# Side-chain variants of a minibinder against an RNase H domain protein

The target is a bacterial RNase H type-1 domain-containing protein, and the binder is a helical minibinder of 65 residues.

Target sequence: MKPRFTISADGGARGNPGPAALGYVIRDSEGKLVKALGEAIGETTNNVAEYRAAVAALKKLKALIGTIRARETEVEVRMDSELVTRHMNRQYKIRDAKLVPLFIELWNATQDYGAVRFHHVPRSDNREADQLVNEALDRPQGNIAI

Starting design: QSLPDDKELLRQLIEYALKKFGKNKKAVKEFKEILKQLKKVKTPEQFKKLFKKFARTFQKYFAQQ

Folding the sequences together gives this model.
Amino acid sequence: MKPRFTISADGGARGNPGPAALGYVIRDSEGKLVKALGEAIGETTNNVAEYRAAVAALKKLKALIGTIRARETEVEVRMDSELVTRHMNRQYKIRDAKLVPLFIELWNATQDYGAVRFHHVPRSDNREADQLVNEALDRPQGNIAI
Amino acid sequence: QSLPDDKELLRQLIEYALKKFGKNKKAVKEFKEILKQLKKVKTPEQFKKLFKKFARTFQKYFAQQ
Repeated sequence: MKPRFTISADGGARGNPGPAALGYVIRDSEGKLVKALGEAIGETTNNVAEYRAAVAALKKLKALIGTIRARETEVEVRMDSELVTRHMNRQYKIRDAKLVPLFIELWNATQDYGAVRFHHVPRSDNREADQLVNEALDRPQGNIAI
Repeated sequence: QSLPDDKELLRQLIEYALKKFGKNKKAVKEFKEILKQLKKVKTPEQFKKLFKKFARTFQKYFAQQ
């Protein structure tokens, strides 16, 4: 059986644009926590933050498991962003030009894996990632990881 | 996710790139060549290879701006 991981990812901004953060939770096939992170990302929009969250999570997972294992790994990415999930499932044109570079970056990140599936979930099913976003936005400035 | 849908997505991304980098003659030449190659794509494997070429080329010129 191929290794499987689940990523719950979320991004948000306070304003459009405004102070923004990303959050993600990575769990293995047994549901065991692998990594959880909330990180302020400066001033941007909600949709940019959502894209950056998915990219960050996939890059982190690859860093943790290595290139060879990633190629044999299946990943489920769960997000409450209908826009990102529909872009990645090729169900919408990308109408906002600012998102094109992020779509390309996200697509590239998925190619490191055996398969990556994007699932839209209600916000109530994405609470862990959402909480990490809010905690990052609530922190005093200067707590930015580099 | 069918090959025709994949090709339409990449075509849209190439058209975006041609507009965005329209004043850079080298970029336009490279993206037009990728568009030509897209018309000849007949398999998912050929598509993946071409998309990787597109994405690498896009990031190269995007980083210069």

All structures and binding outcomes here come from computation, with nothing measured at the bench.

The starting design meets the target mainly through helices 1 and 3. Binder Q1, in a loop, and D6, on helix 1, lie against target R90, with D6 forming a salt bridge. Further along helix 1, L9 and L13 meet target F103, Q12 meets target K93, and Y16 rests on target A97 and V100, hydrogen bonding to the A97 backbone. On helix 3, F51 and K52 contact target W107, while F54, F58 and F62 together cover target I104 and P101.

Mutations always refer to the binder, and each is made on the incumbent, the best design so far.

## 1. D6F

Relative to the starting design, D6F makes the predicted interaction weaker. The helix 1 aspartate pairs with the positive charge of target R90, which phenylalanine cannot do. The variant has no reliable placement, so blaming the lost salt bridge is an inference.

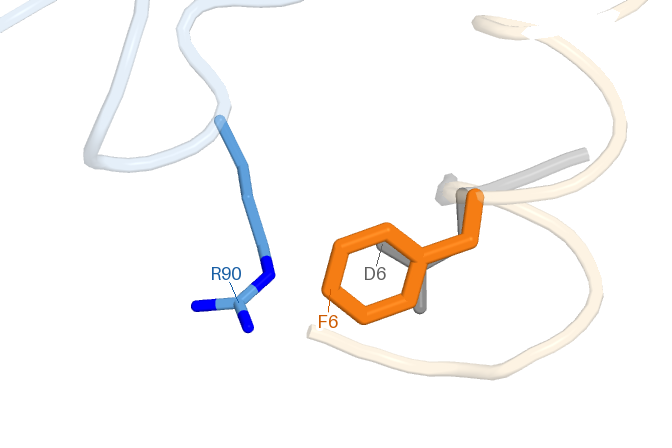
D6F beside target R90, with the old side chain gray, the new one orange and target residues blue. Throughout, dashed lines are the polar contacts of just the one model drawn; a bond that most other predictions lack is treated as absent in the text.

## 2. F58I

For F58I, predicted binding is lower. The helix 3 ring spans target P101 and I104, and with isoleucine the docking becomes uncertain. A smaller, branched side chain may cover this nonpolar patch less well.

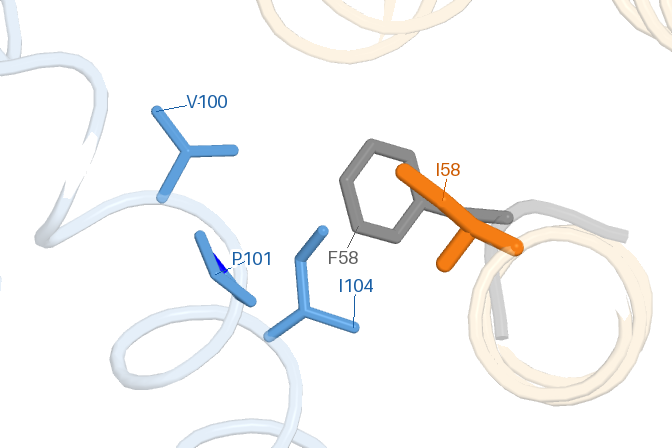
F58I with target V100, P101 and I104.

## 3. F51Y

In the F51Y variant, the binder's modelled hold is weaker. F51, on helix 3, lies against target W107. Tyrosine adds only a hydroxyl, which may be costly to bury without a partner, though the complex is too uncertain to confirm this.

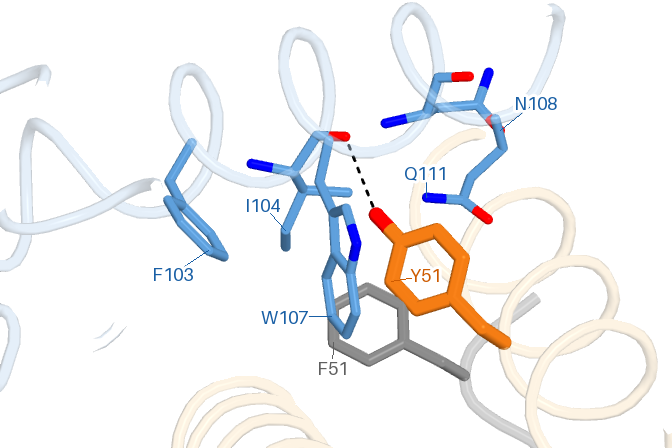
F51Y with target F103, I104, W107, N108 and Q111.

## 4. L13H

As a result of L13H, predicted affinity decreases sharply. The helix 1 leucine makes a hydrophobic contact with target F103, and the variant finds no dependable binding position. Histidine is plausibly too polar for this spot.

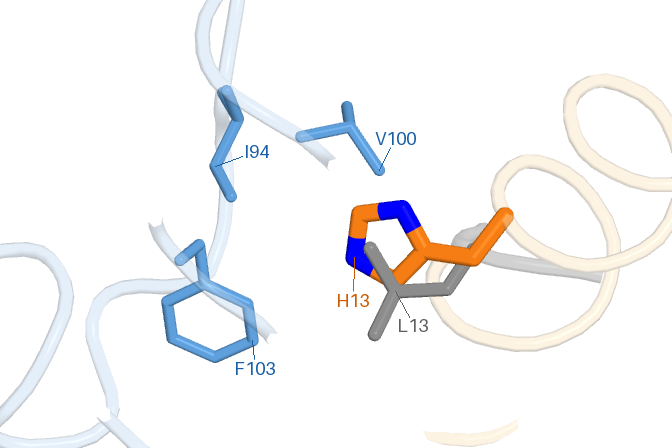
L13H with target I94, V100 and F103.

## 5. K48L

K48L is expected to leave the binder gripping the target more tightly. On helix 3, lysine grazes target Q111, whereas leucine brushes target W107. Binder F51 also gains contact with target F103 as binder L9 loses it, so the benefit may come partly from repacking nearby. This variant becomes the incumbent.

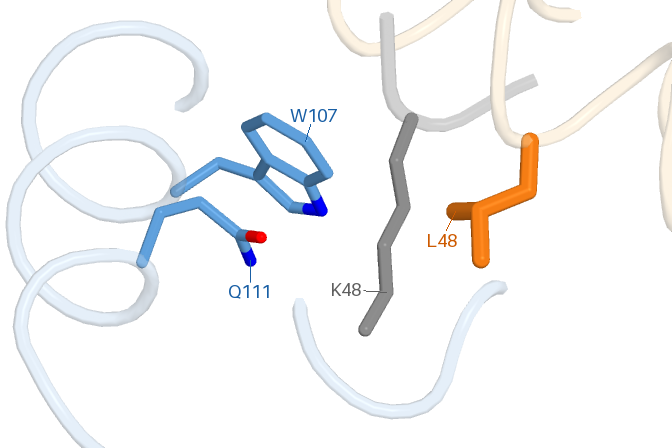
K48L with target W107 and Q111.

## 6. Y16F

For the Y16F variant, the modelled interface binds about as well as the incumbent's. Both rings reach from helix 1 to target A97, V100 and P101, suggesting that the hydroxyl adds little here. The incumbent keeps Y16.

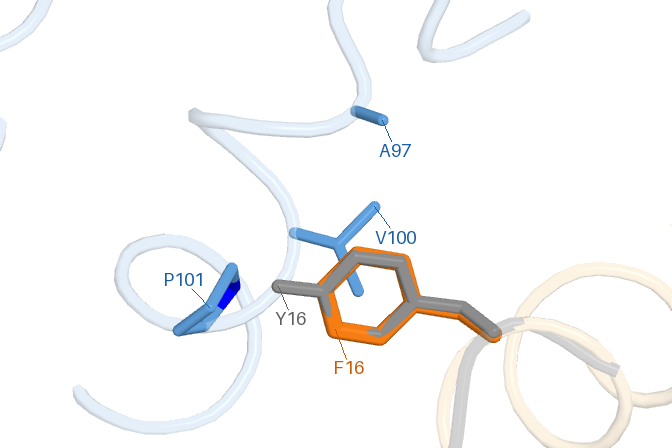
Y16F with target A97, V100 and P101.

## 7. F62P

Relative to the incumbent, F62P makes the computed interaction weaker. F62 rests on target P101, while proline makes no lasting contact, although binder L9 regains target F103. Lost packing is a likely cause, and proline may also disturb the end of helix 3.

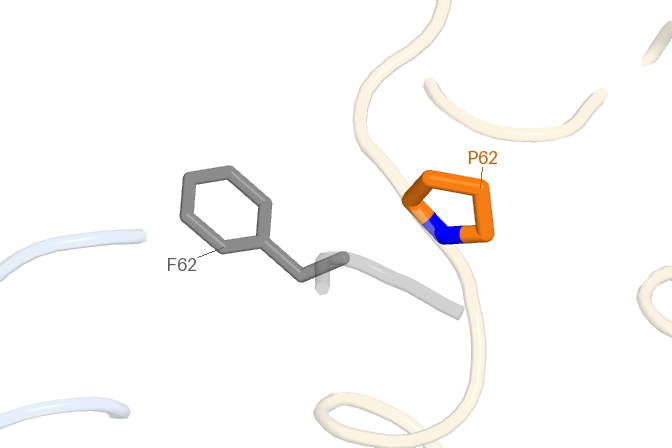
F62P, with the old binder laid onto the new pose and no target residue near enough to draw.

## 8. F62D

For F62D, predicted binding is lower. Aspartate, short and charged, also gives up target P101. Two very different replacements share this loss, which suggests that the contact itself matters.

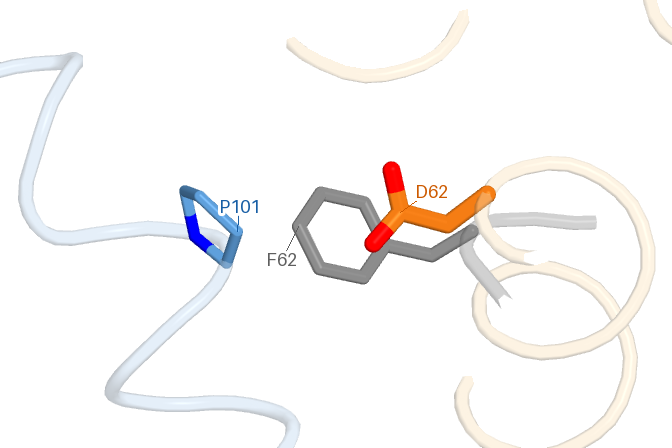
F62D with target P101.

## 9. Q59R

In the Q59R variant, the binder's predicted hold is much weaker. Q59, on helix 3, only skims target E105 and N108, and the variant cannot be placed reliably. Arginine could in principle pair with that glutamate, so the contacts leave the drop unexplained.

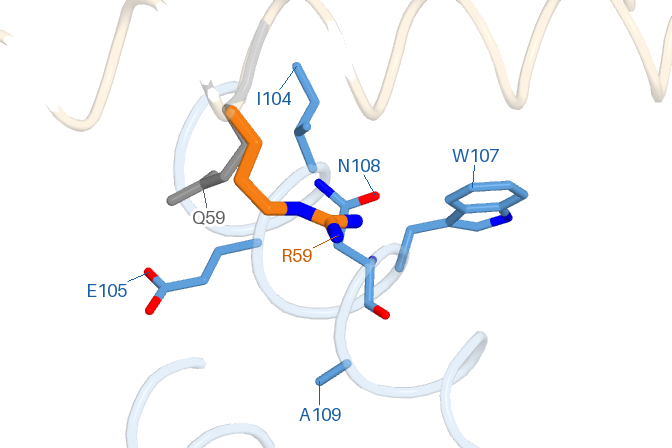
Q59R laid onto the earlier design's pose, with target I104, E105, W107, N108 and A109.

## 10. F58V

As a result of F58V, computed affinity decreases steeply, and no trustworthy arrangement emerges. Like isoleucine, valine is hydrophobic but lacks the ring's reach across target P101 and I104. Both results point to a need for size and shape as well as nonpolar character.

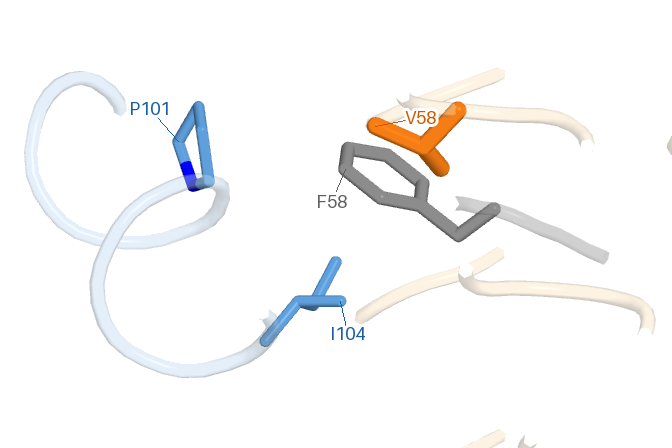
F58V with target P101 and I104.

## 11. F51Y with L48 present

F51Y is expected to leave this incumbent bound far less tightly. F51 now touches both target F103 and W107, and tyrosine again leaves the docking unresolved. A loss in both backgrounds supports the idea that these aromatic surroundings accommodate a hydroxyl poorly.

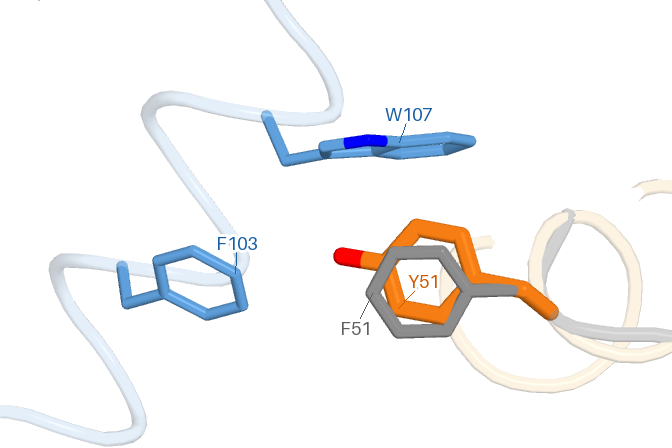
F51Y laid onto the earlier design's pose, with target F103 and W107.

## 12. Y16I

For the Y16I variant, the predicted interface binds much as before. Isoleucine retains target A97 and V100 and trades P101 for I94. The binder shifts: its L9 moves from target I94 to F103, its A55 moves from target W107 to I104, its K20 gains target A97, and its K52 leaves target W107. These exchanges seem to balance, and Y16 stays.

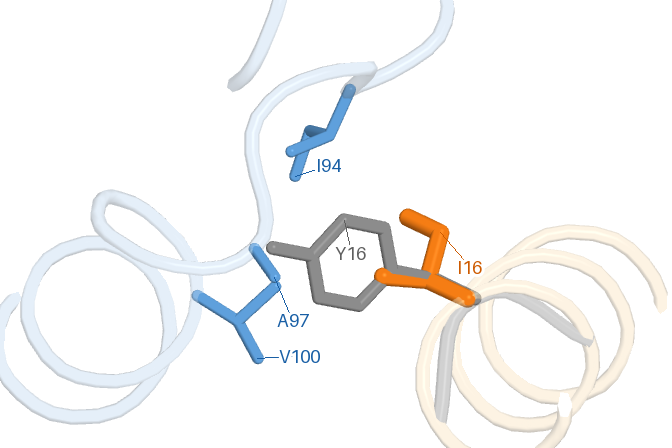
Y16I with target I94, A97 and V100, the old binder laid onto the new pose.

## 13. A55D

Relative to the incumbent, A55D makes the modelled interaction far weaker. This helix 3 alanine sits against target W107, and its backbone hydrogen bonds to target N108. The variant's placement is uncertain, but so close an approach probably leaves little room for a larger, charged group.

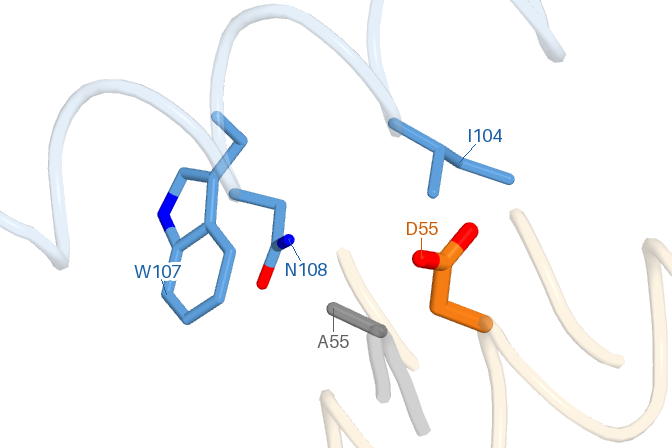
A55D with target I104, W107 and N108.

## 14. G22S

For G22S, computed binding is roughly steady. Neither glycine nor serine at this loop position keeps contact with the target, which fits the neutral result. The mutation is not carried forward.

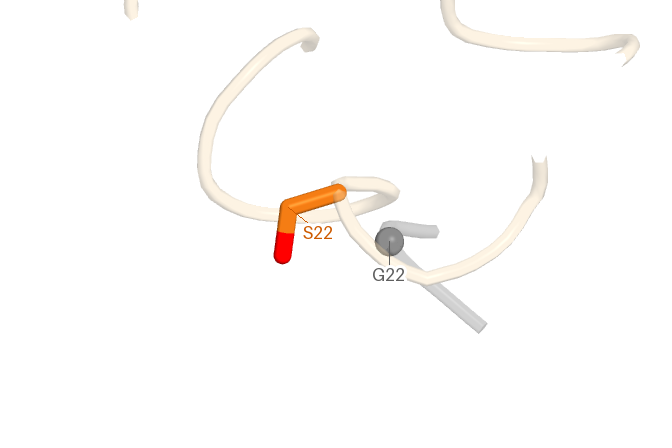
G22S, with no target residue near enough to draw.

## 15. L48R

In the L48R variant, the binder's predicted hold is much stronger. Where leucine only brushes target W107, arginine lies along target R71 and Q111, despite sharing R71's positive charge. The binder also shifts. Its L9 leaves target I94 for F103 and W107, its L13 leaves target V100 for I104, and its Y16 loses packing against target A97.

Arginine's long reach and the reseating of helix 1 plausibly outweigh the repulsion. Charge alone is an unlikely explanation, since lysine here ranks below leucine. This variant becomes the incumbent.

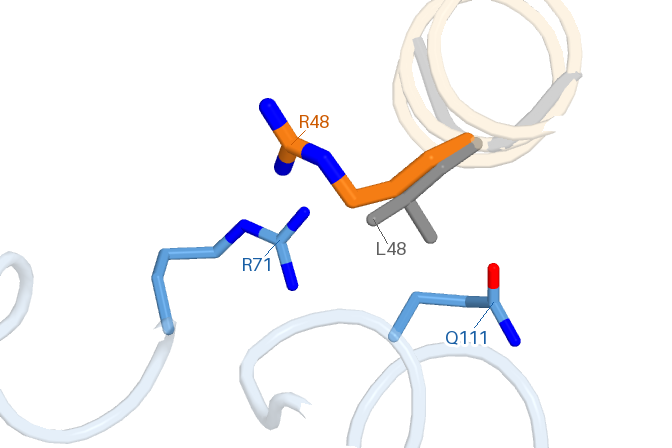
L48R with target R71 and Q111, the old binder laid onto the new pose.

## 16. F62K

As a result of F62K, predicted affinity holds about level. Lysine keeps the contact with target P101, presumably through its long aliphatic stem, so a ring appears optional here. Binder Y16 loses its hydrogen bond to the backbone of target A97 at no evident cost. The incumbent retains F62.

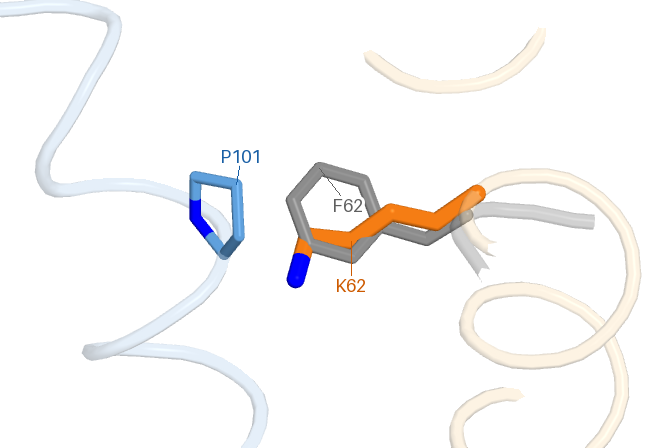
F62K with target P101.

## 17. Y16R

Y16R is expected to leave the binder attached far less tightly. Tyrosine rests on target V100 and bonds to the backbone of target A97, while arginine yields no dependable complex. Since phenylalanine and isoleucine are tolerated in the previous incumbent, charge on a nonpolar patch is a likelier cause than the missing hydroxyl.

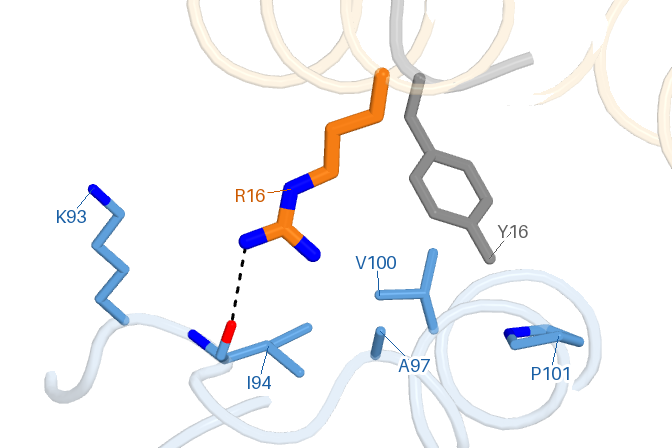
Y16R with target K93, I94, A97, V100 and P101.

## 18. L13Y

For the L13Y variant, the modelled interface binds far worse. Tyrosine keeps target F103 but exchanges I104 for I94, and the binder moves. Its Y16 gains packing with target A97, and its K52 and A55 reach target W107. However, binder L9 loses target F103 and W107, and binder E45 loses its salt bridge to target R71. The bulkier, more polar ring appears to undo much of the seating that comes with R48.

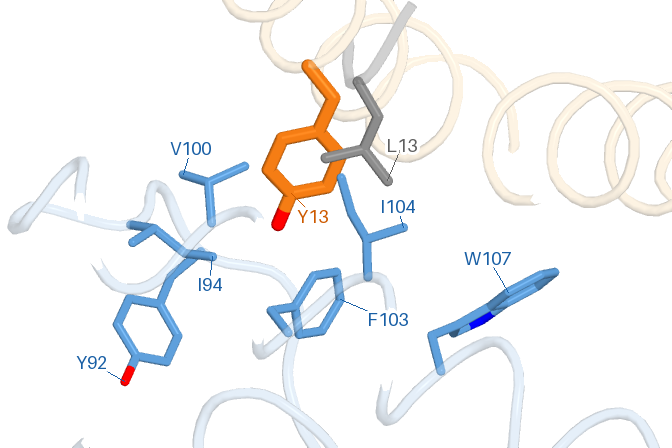
L13Y with target Y92, I94, V100, F103, I104 and W107.

## 19. L10A

Relative to the incumbent, L10A makes the predicted interaction stronger. Leucine at this helix 1 position has no persistent target contact, while alanine lightly touches target W107. A smaller side chain may let the helix settle closer, though so faint a contact does not fully explain the gain. The mutation is kept.

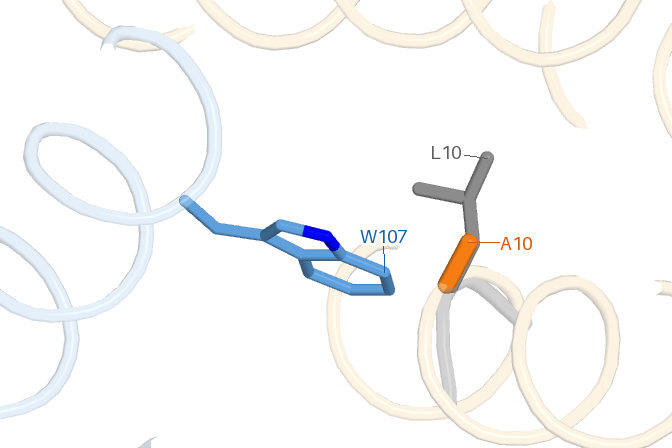
L10A with target W107.

## The final design

The best design overall is variant 19, which carries L10A and K48R, the latter reached by way of leucine. Its predicted binding is far better than the starting design's, and its interface is modelled with confidence.

Final design: QSLPDDKELARQLIEYALKKFGKNKKAVKEFKEILKQLKKVKTPEQFRKLFKKFARTFQKYFAQQ

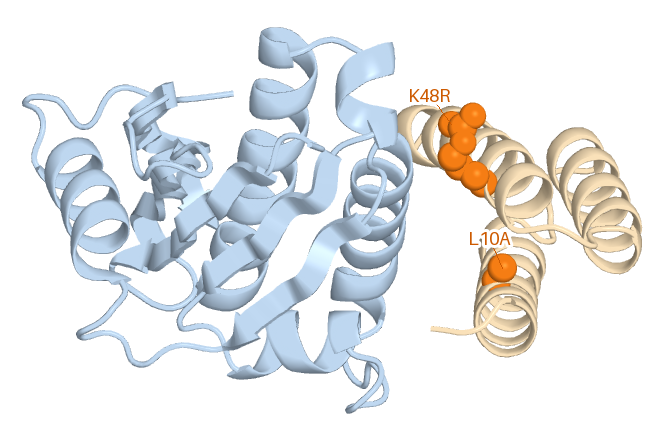
The whole final complex, with the target pale blue, the binder pale orange and side chains that differ from the start as orange spheres.

## What this target wants

The predictions favor a nonpolar face across the target's helical stretch of V100, P101, F103, I104 and W107. On binder helix 1, L9 and L13 both meet target F103 and W107. Leucine is preferred over histidine or tyrosine at 13, and a small alanine over leucine at 10. On helix 3, the favored residues are phenylalanine at 51 against target W107, phenylalanine at 58 across target P101 and I104, and alanine at 55 beside target N108. Binder positions 16 and 62 are more permissive: tyrosine, phenylalanine or isoleucine serves at 16, and phenylalanine or lysine reaches target P101 from 62.

Around this core, the predictions favor aspartate at binder position 6 to pair with target R90, and arginine at 48 to lie along target R71 and Q111. Binder E45 and K52 form salt bridges with target R71 and D112 respectively, but like binder L9, F47 and F54, they are not tested by mutation.

The predictions argue against charged replacements at binder positions 16 and 55, a hydroxyl at 51, polar rings at 13, smaller branched residues at 58, arginine at 59, and proline or aspartate at 62.